# Mutating a nanobody against ARL16

A leucine on a helix of ADP ribosylation factor like GTPase 16 (ARL16), from the bat Myotis myotis, sits at the centre of this site, with three side chains of the starting nanobody gathered around it. All structures and outcomes here are computational predictions, and none has been measured.

Target: MGPIWPSYYGNCRSLLFMIDASNPTQLSAACAQLLGLLSAEPLAEAQVLILFNKTDLSCYMTVEEMKSLIRLPDIIACAKQNITVADISARTGTGLTQVLRWLQDTHGAG

Starting nanobody: EVQLVESGGGLVQTGGSLRLSCTASGSISDYLIMGWYRQVPGTQYELVAGISNAGGPHYEDSVKGRFTISRDNAKNTLYLQMNSLKPEDTGMYYCAGVDEKGASASWGQGTQVTVSS

Modelled complex:
């Protein structure tokens, strides 16, 4: 059994990847994991949602700086997958509707 | 591994009310975002309502004023109170959510709501 991140078996066409925006020290490792998942052949046609969570918390690096540091626009442009990015805060509700609609659009109908 | 289970569906007359419940195998408070969706077979899922851990609810225009989404952490349950039901509200209703600690989304199996004329 591989990593548990694509743990919705039967839903292997959808991948949700969360990045803690309050903790930039994890950013390099998160980026390496993301690139690995995007390069995996079984996931080549997956719909991907990248979530920057906890965007309301104070941090020495902004979400936009994090995106620039990992070169997120280049990752998206070069990926085979359709990638959506959402910046969310559960505490303030920012990004709520975007996530809800992504779930709506990507859930495989039976 | 978190399972969501819906209940409370049934047959009801136009103008009637139902309350749907969604329980989680873990703690409902671990969900960053939860929502209710509905589907008539052969069609796309329609978002009905959503709620975040601390933010206010979101409702689609077709149900605003008639439906109320709420969380009760003490009962570990997400609710959808549906009032003034119409035949066009008929469908299979699903609970879904994004776990705060996991990088995954969960969907329930659905509960049928049928509104007769």
């Amino acid at each position: 059994m591989g990593p548990i991140w694509p743990s919705y078996y039967g839903n292997c066409r959808s991948l949700l990847f969360m990045i803690d925006a309050s903790n930039p020290t994890q950013l390099s490792a998160a980026c390496a994991q993301l690139l690995g998942l995007l390069s995996a052949e079984p996931l080549a046609e997956a719909q991907v949602l990248i979530l920057f969570n906890k965007t309301d918390l104070s941090c020495y690096m902004t979400v936009e700086e994090m995106k620039s540091l990992i070169r997120l626009p280049d990752i998206i442009a070069c990926a085979k997958q359709n990638i959506t990015v959402a910046d969310i805060s559960a505490r303030t509700g920012t990004g709520l509707t975007q996530v809800l609609r992504w779930l709506q659009d990507t859930h495989g109908a039976g | 591994e978190v399972q969501l289970v819906e209940s409370g569906g049934g047959l009801v007359q136009t103008g009637g009310s139902l309350r749907l419940s969604c329980t989680a195998s873990g703690s409902i408070s671990d969900y960053l975002i939860m929502g209710w969706y509905r589907q008539v077979p052969g069609t796309q899922y329609e978002l009905v309502a959503g709620i975040s851990n601390a933010g206010g609810p979101h409702y689609e225009d077709s149900v605003k004023g008639r439906f109320t989404i709420s969380r009760d952490n003490a009962k570990n349950t997400l609710y959808l109170q549906m009032n003034s039901l119409k035949p066009e509200d008929t469908g299979m209703y699903y609970c879904a959510g994004v776990d705060e600690k996991g990088a995954s989304a969960s969907w329930g199996q659905g509960t049928q709501v049928t509104v007769s004329s």

Numbering is sequential along each chain, without an antibody scheme. That leucine is target Leu100, contacted by binder Ile33, Tyr37 and Leu47. CDR2 lies against the target loop around Ala90, and CDR3 against the strand carrying Leu16. Each mutant is compared with the template, the best design so far.

## G35H and A103F

Binder Gly35, in CDR1, grazes target Leu100, while Ala103, in CDR3, rests on target Leu16. Replacing both with rings sends computed binding sharply down. No reliable pose emerges; crowding is plausible, but either ring could be responsible.

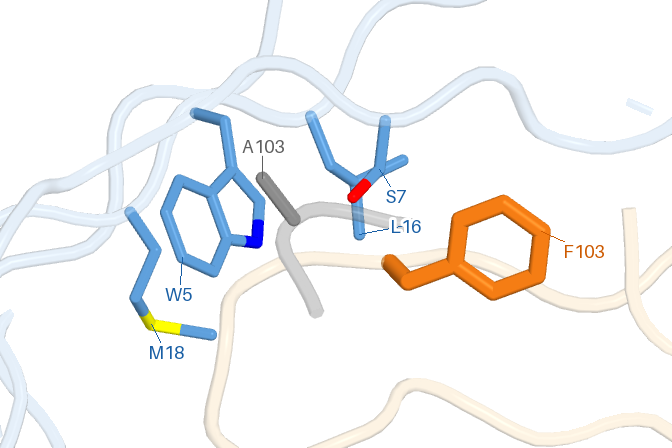
A103F near target Leu16 and Met18, with the old side chain gray, the new one orange and target residues blue. Each close-up shows one of several predicted models, with close polar atoms joined by dashes; the description keeps to bonds found in a majority of the models.

## G35R

Binder Gly35, beside target Leu100, now becomes arginine. This is expected to hurt badly, and the complex cannot be modelled with confidence. A long, charged side chain probably finds no room against the hydrophobic helix face.

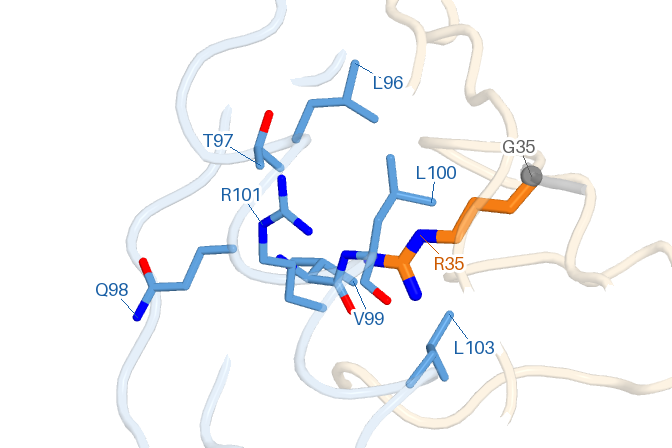
G35R laid onto the template's pose, near target Leu96 and Leu100.

## S104K

Binder Ser104, in CDR3, leans on target Tyr8. With lysine here, computed binding holds steady. The lysine meets the same tyrosine and gains no new partner, so the template stays.

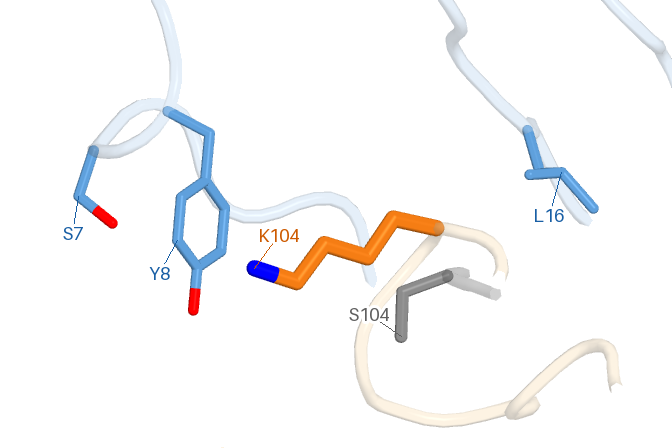
S104K with target Ser7, Tyr8 and Leu16.

## G56A

In CDR2, binder Gly56 just reaches target Leu96. Alanine is expected to help, and this mutant becomes the template. It brushes the target loop from Ala90 to Gly93 as well as Leu96, and binder Tyr45 picks up target Gly108, although binder Gly55 loses its backbone hydrogen bond to target Ala90. These contacts hardly explain the gain; alanine may stiffen CDR2.

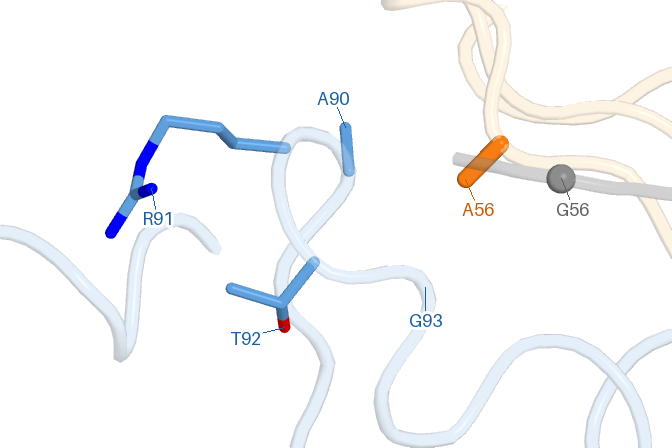
G56A beside target Ala90, Arg91, Thr92 and Gly93.

## V98M and E100Q

Binder Val98 sits against target Leu16 and Leu103, and binder Glu100 skims target Met18. Mutating both CDR3 residues leaves computed binding about level, so neither change is kept. Methionine also reaches target Leu49, Val99 and Trp102, and glutamine settles on Met18, so more contact need not mean a better design.

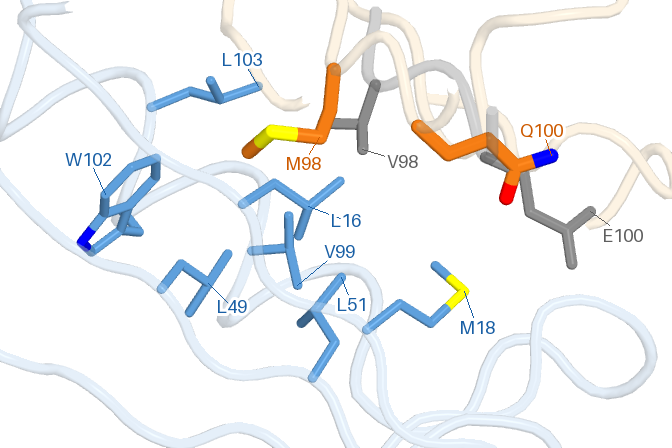
V98M and E100Q among target Leu16, Met18, Trp102 and Leu103.

## S52T and P57T

In CDR2, binder Ser52 lies against target Ala90 and hydrogen-bonds to its backbone, while Pro57 grazes target Leu96. With two threonines, computed binding goes up, and both are carried forward. Thr52 keeps the hydrogen bond and adds packing on target Leu96, as does binder His58; Thr57 remains marginal. A methyl group added without sacrificing the hydroxyl is an attractive explanation, but the two mutations are not separated.

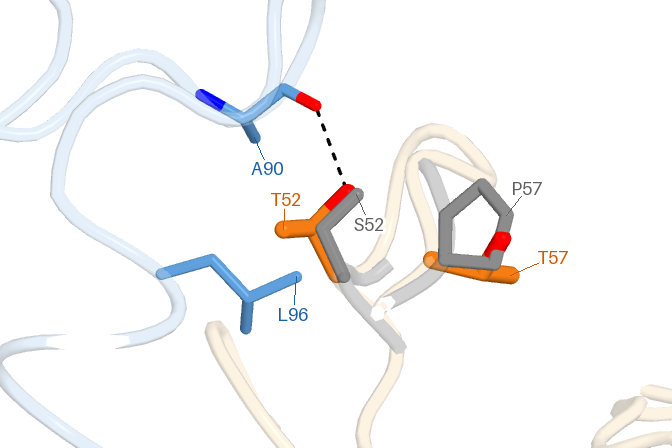
S52T and P57T with target Ala90 and Leu96.

## G50E and A105Y

Binder Gly50, in CDR2, lightly touches target Leu96 and Leu100; Ala105, in CDR3, does the same with target Leu16 and Leu103. The double mutation is expected to hurt severely. No dependable pose remains, and either larger side chain might obstruct these leucine-rich surfaces.

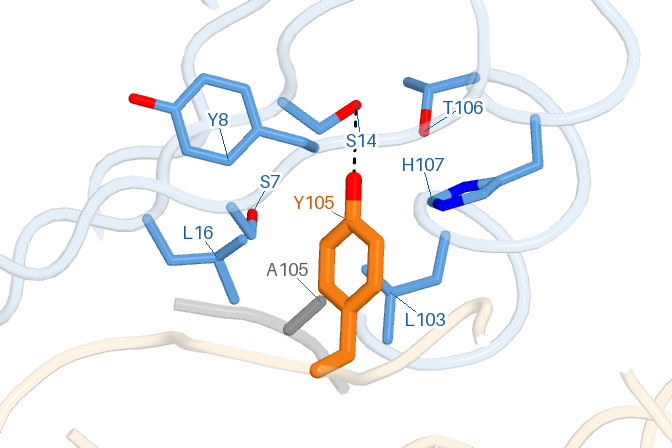
A105Y near target Leu16, Leu103 and His107.

## H58K and V98L

Binder His58, in CDR2, covers target Leu96 and Leu100 and hydrogen-bonds to Thr97, while binder Val98 contacts target Leu16 and Leu103. Computed binding goes down when both are mutated. Lys58 retains only Leu96, Leu98 retains only Leu16, and binder Ala103 loses a backbone hydrogen bond to target Leu16. These losses could explain the decline, despite some new packing elsewhere.

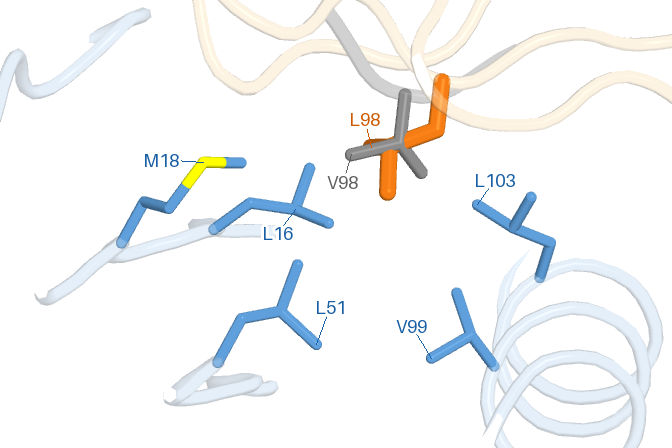
V98L with target Leu16, Val99 and Leu103.

## E100P and A103R

Binder Glu100 only brushes target Met18, Asn53 and Lys54, and binder Ala103 makes that backbone hydrogen bond with target Leu16. This pair is expected to help and joins the template. Pro100 packs against Met18. Arg103 preserves the backbone bond, lies along target Leu15, Phe17 and Leu37, and hydrogen-bonds to target Gln33. Arginine's hydrocarbon stem and polar tip seem suited to this mixed surface, and proline may steady CDR3, though their shares of the gain are unknown.

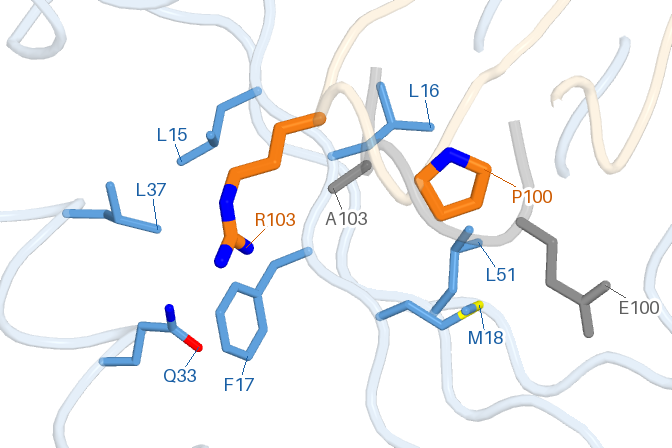
A103R and E100P with target Leu15, Phe17, Met18, Gln33 and Leu37.

## N53S and S104R

Binder Asn53, in CDR2, has slight contact with target Ala90, as binder Ser104 now has with target Leu16. Mutating them makes little difference to computed binding, and the template stands. Both replacements stay peripheral, with Arg104 merely skimming target Ser14 and Leu16.

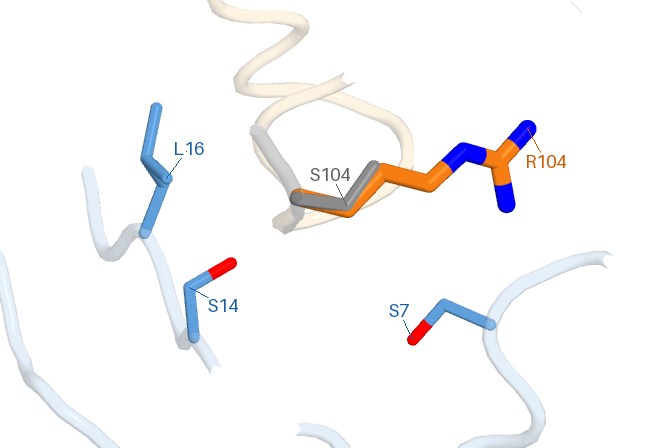
S104R near target Ser7, Ser14 and Leu16.

## A54E

Binder Ala54, in CDR2, rests on target Ala90. Glutamate is expected neither to help nor to hurt, and is not kept. It extends to target Arg91, but the opposite charges form no salt bridge in the model.

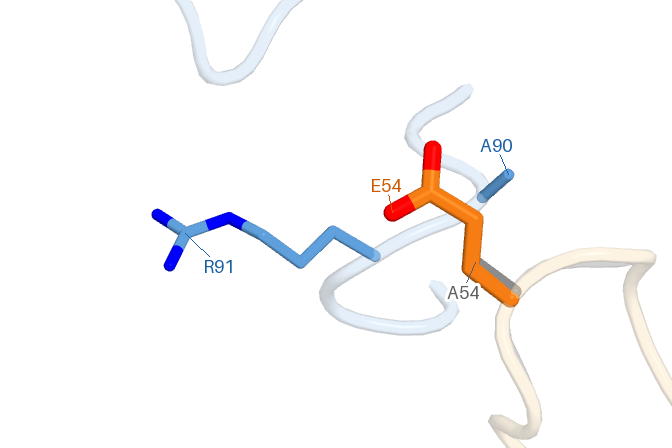
A54E beside target Ala90 and Arg91.

## Y31F and A54E

Binder Tyr31, in CDR1, has no consistent target contact, while Ala54 sits on target Ala90. Mutated together, they leave computed binding essentially unchanged. Phe31 stays off the interface, and Glu54 again packs against target Ala90 and Arg91.

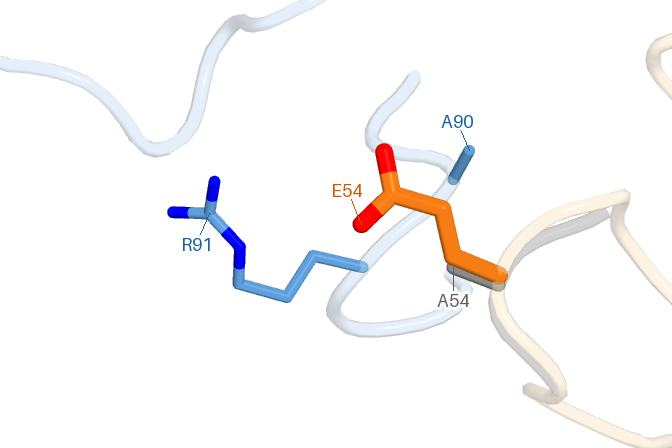
A54E in the double mutant, with target Ala90 and Arg91.

## D99S and S104L

Binder Asp99 and Ser104, both in CDR3, each graze target Leu16. Replacing them is expected to hurt. Leu104 finds target Ser14 and Trp102 and Ser99 brushes Met18, but binder Arg103 loses its backbone bond to target Leu16 and its packing on Leu15 and Phe17. Either mutation may pull CDR3 away from the strand.

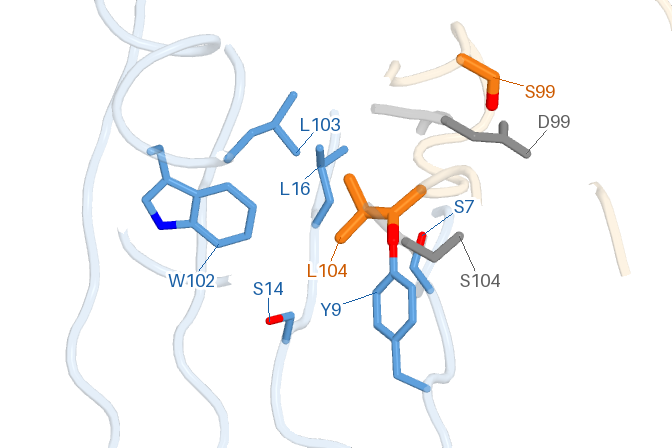
S104L and D99S near target Ser14, Leu16 and Trp102.

## G50E

Binder Gly50, close to target Leu96 and Leu100, becomes glutamate on its own. Computed binding falls steeply, and no credible pose is found. Glutamate alone thus suffices to disrupt the model, probably by forcing bulk and charge against the two leucines.

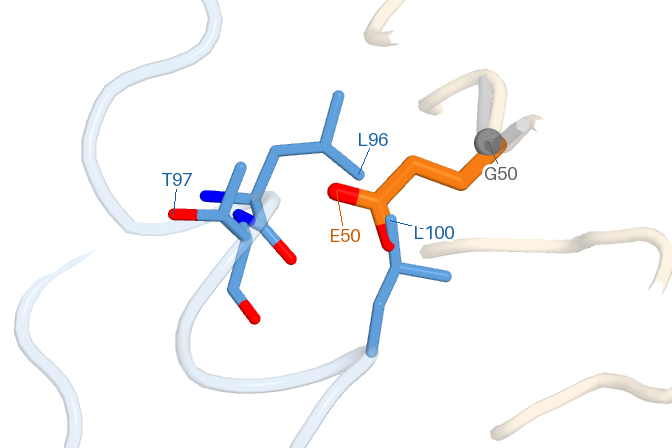
G50E laid onto the template's pose, with target Leu96, Thr97 and Leu100.

## Y31F

This mutant removes only the hydroxyl of binder Tyr31, which has no steady partner on the target. Computed binding scarcely moves. Phenylalanine makes no lasting contact either, consistent with a position outside the interface.

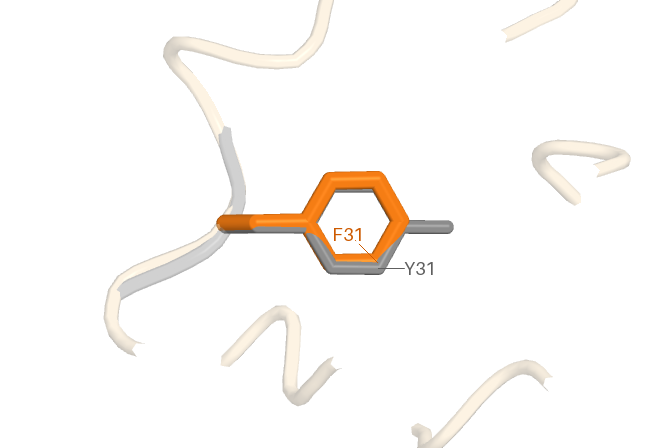
Y31F, with no target residue close enough to draw.

## G50S and V98L

Binder Gly50 borders target Leu96 and Leu100, and binder Val98 now contacts target Leu16, Val99 and Leu103. A large drop in computed binding follows these two mutations, with no trustworthy pose. The earlier mutant containing Leu98 still docked, which hints that even serine is too large at position 50, although it is not tested alone.

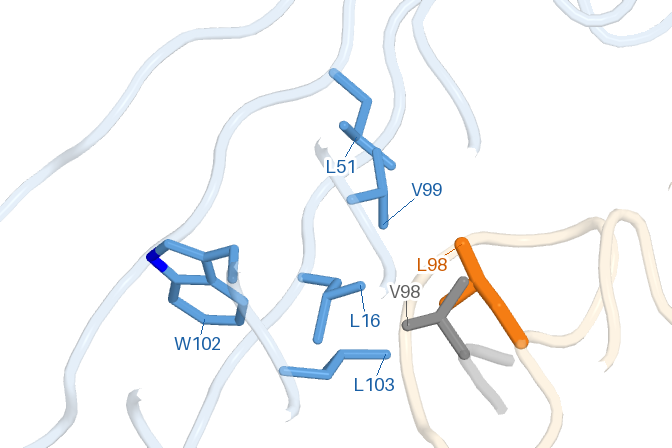
V98L near target Leu16, Val99 and Leu103.

## A54F and S104F

Binder Ala54 lies on target Ala90, and binder Ser104 skims target Leu16. Two phenylalanines are expected to hurt greatly. Phe54 contacts target Ala90 and Arg91, and Phe104 target Leu103, but binder Leu32, Val98 and Pro100 lose target Ile88, Val99 and Met18, respectively. One or both rings may shift the nanobody off its seat.

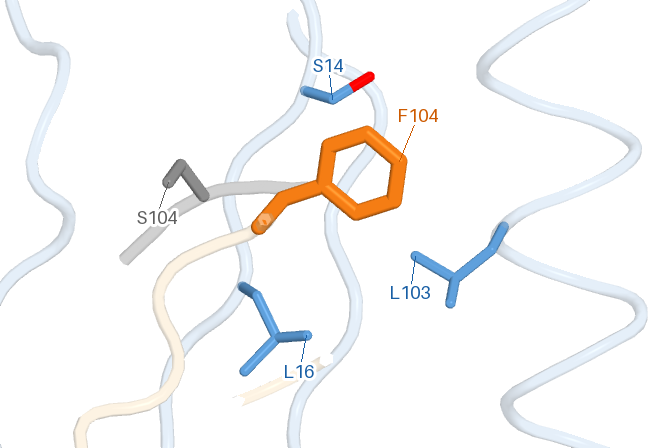
S104F with target Ser14, Leu16 and Leu103.

## The final design

The best design carries S52T, G56A, P57T, E100P and A103R. Its interface is modelled with confidence, and its computed binding is far better than the starting nanobody's.

Final nanobody: EVQLVESGGGLVQTGGSLRLSCTASGSISDYLIMGWYRQVPGTQYELVAGITNAGATHYEDSVKGRFTISRDNAKNTLYLQMNSLKPEDTGMYYCAGVDPKGRSASWGQGTQVTVSS

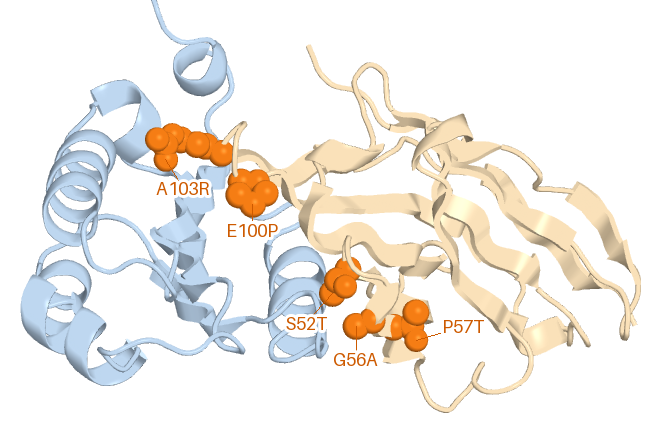
The final complex, with the target pale blue, the binder pale orange and the mutated side chains as orange spheres.

## What this target wants

The predictions favor snug, largely hydrophobic cover for target Leu96, Val99, Leu100 and Leu103, supplied by binder Ile33, Tyr37, Leu47, His58, Val98 and Trp107. Polar anchors accompany it: binder Tyr37 hydrogen-bonds to the backbone of target Leu100, binder Tyr45 to target Gln104 and His107, and binder Glu60 forms a salt bridge with target Arg101.

In CDR2, the favored combination has alanine at 56 and threonines at 52 and 57, with a hydroxyl at 52 for the backbone of target Ala90. In CDR3, it pairs Pro100, against target Met18, with Arg103, which offers backbone bonding to target Leu16, a long stem for packing and a polar tip for target Gln33.

The models argue for keeping glycine at binder positions 35 and 50, where every mutant tried loses its pose. They also disfavor the combinations that put leucine at 98 or a large hydrophobic residue at 104, although lysine and arginine are tolerated at 104. Extra contacts bring no predicted benefit when they cost CDR3 its hold on the target strand.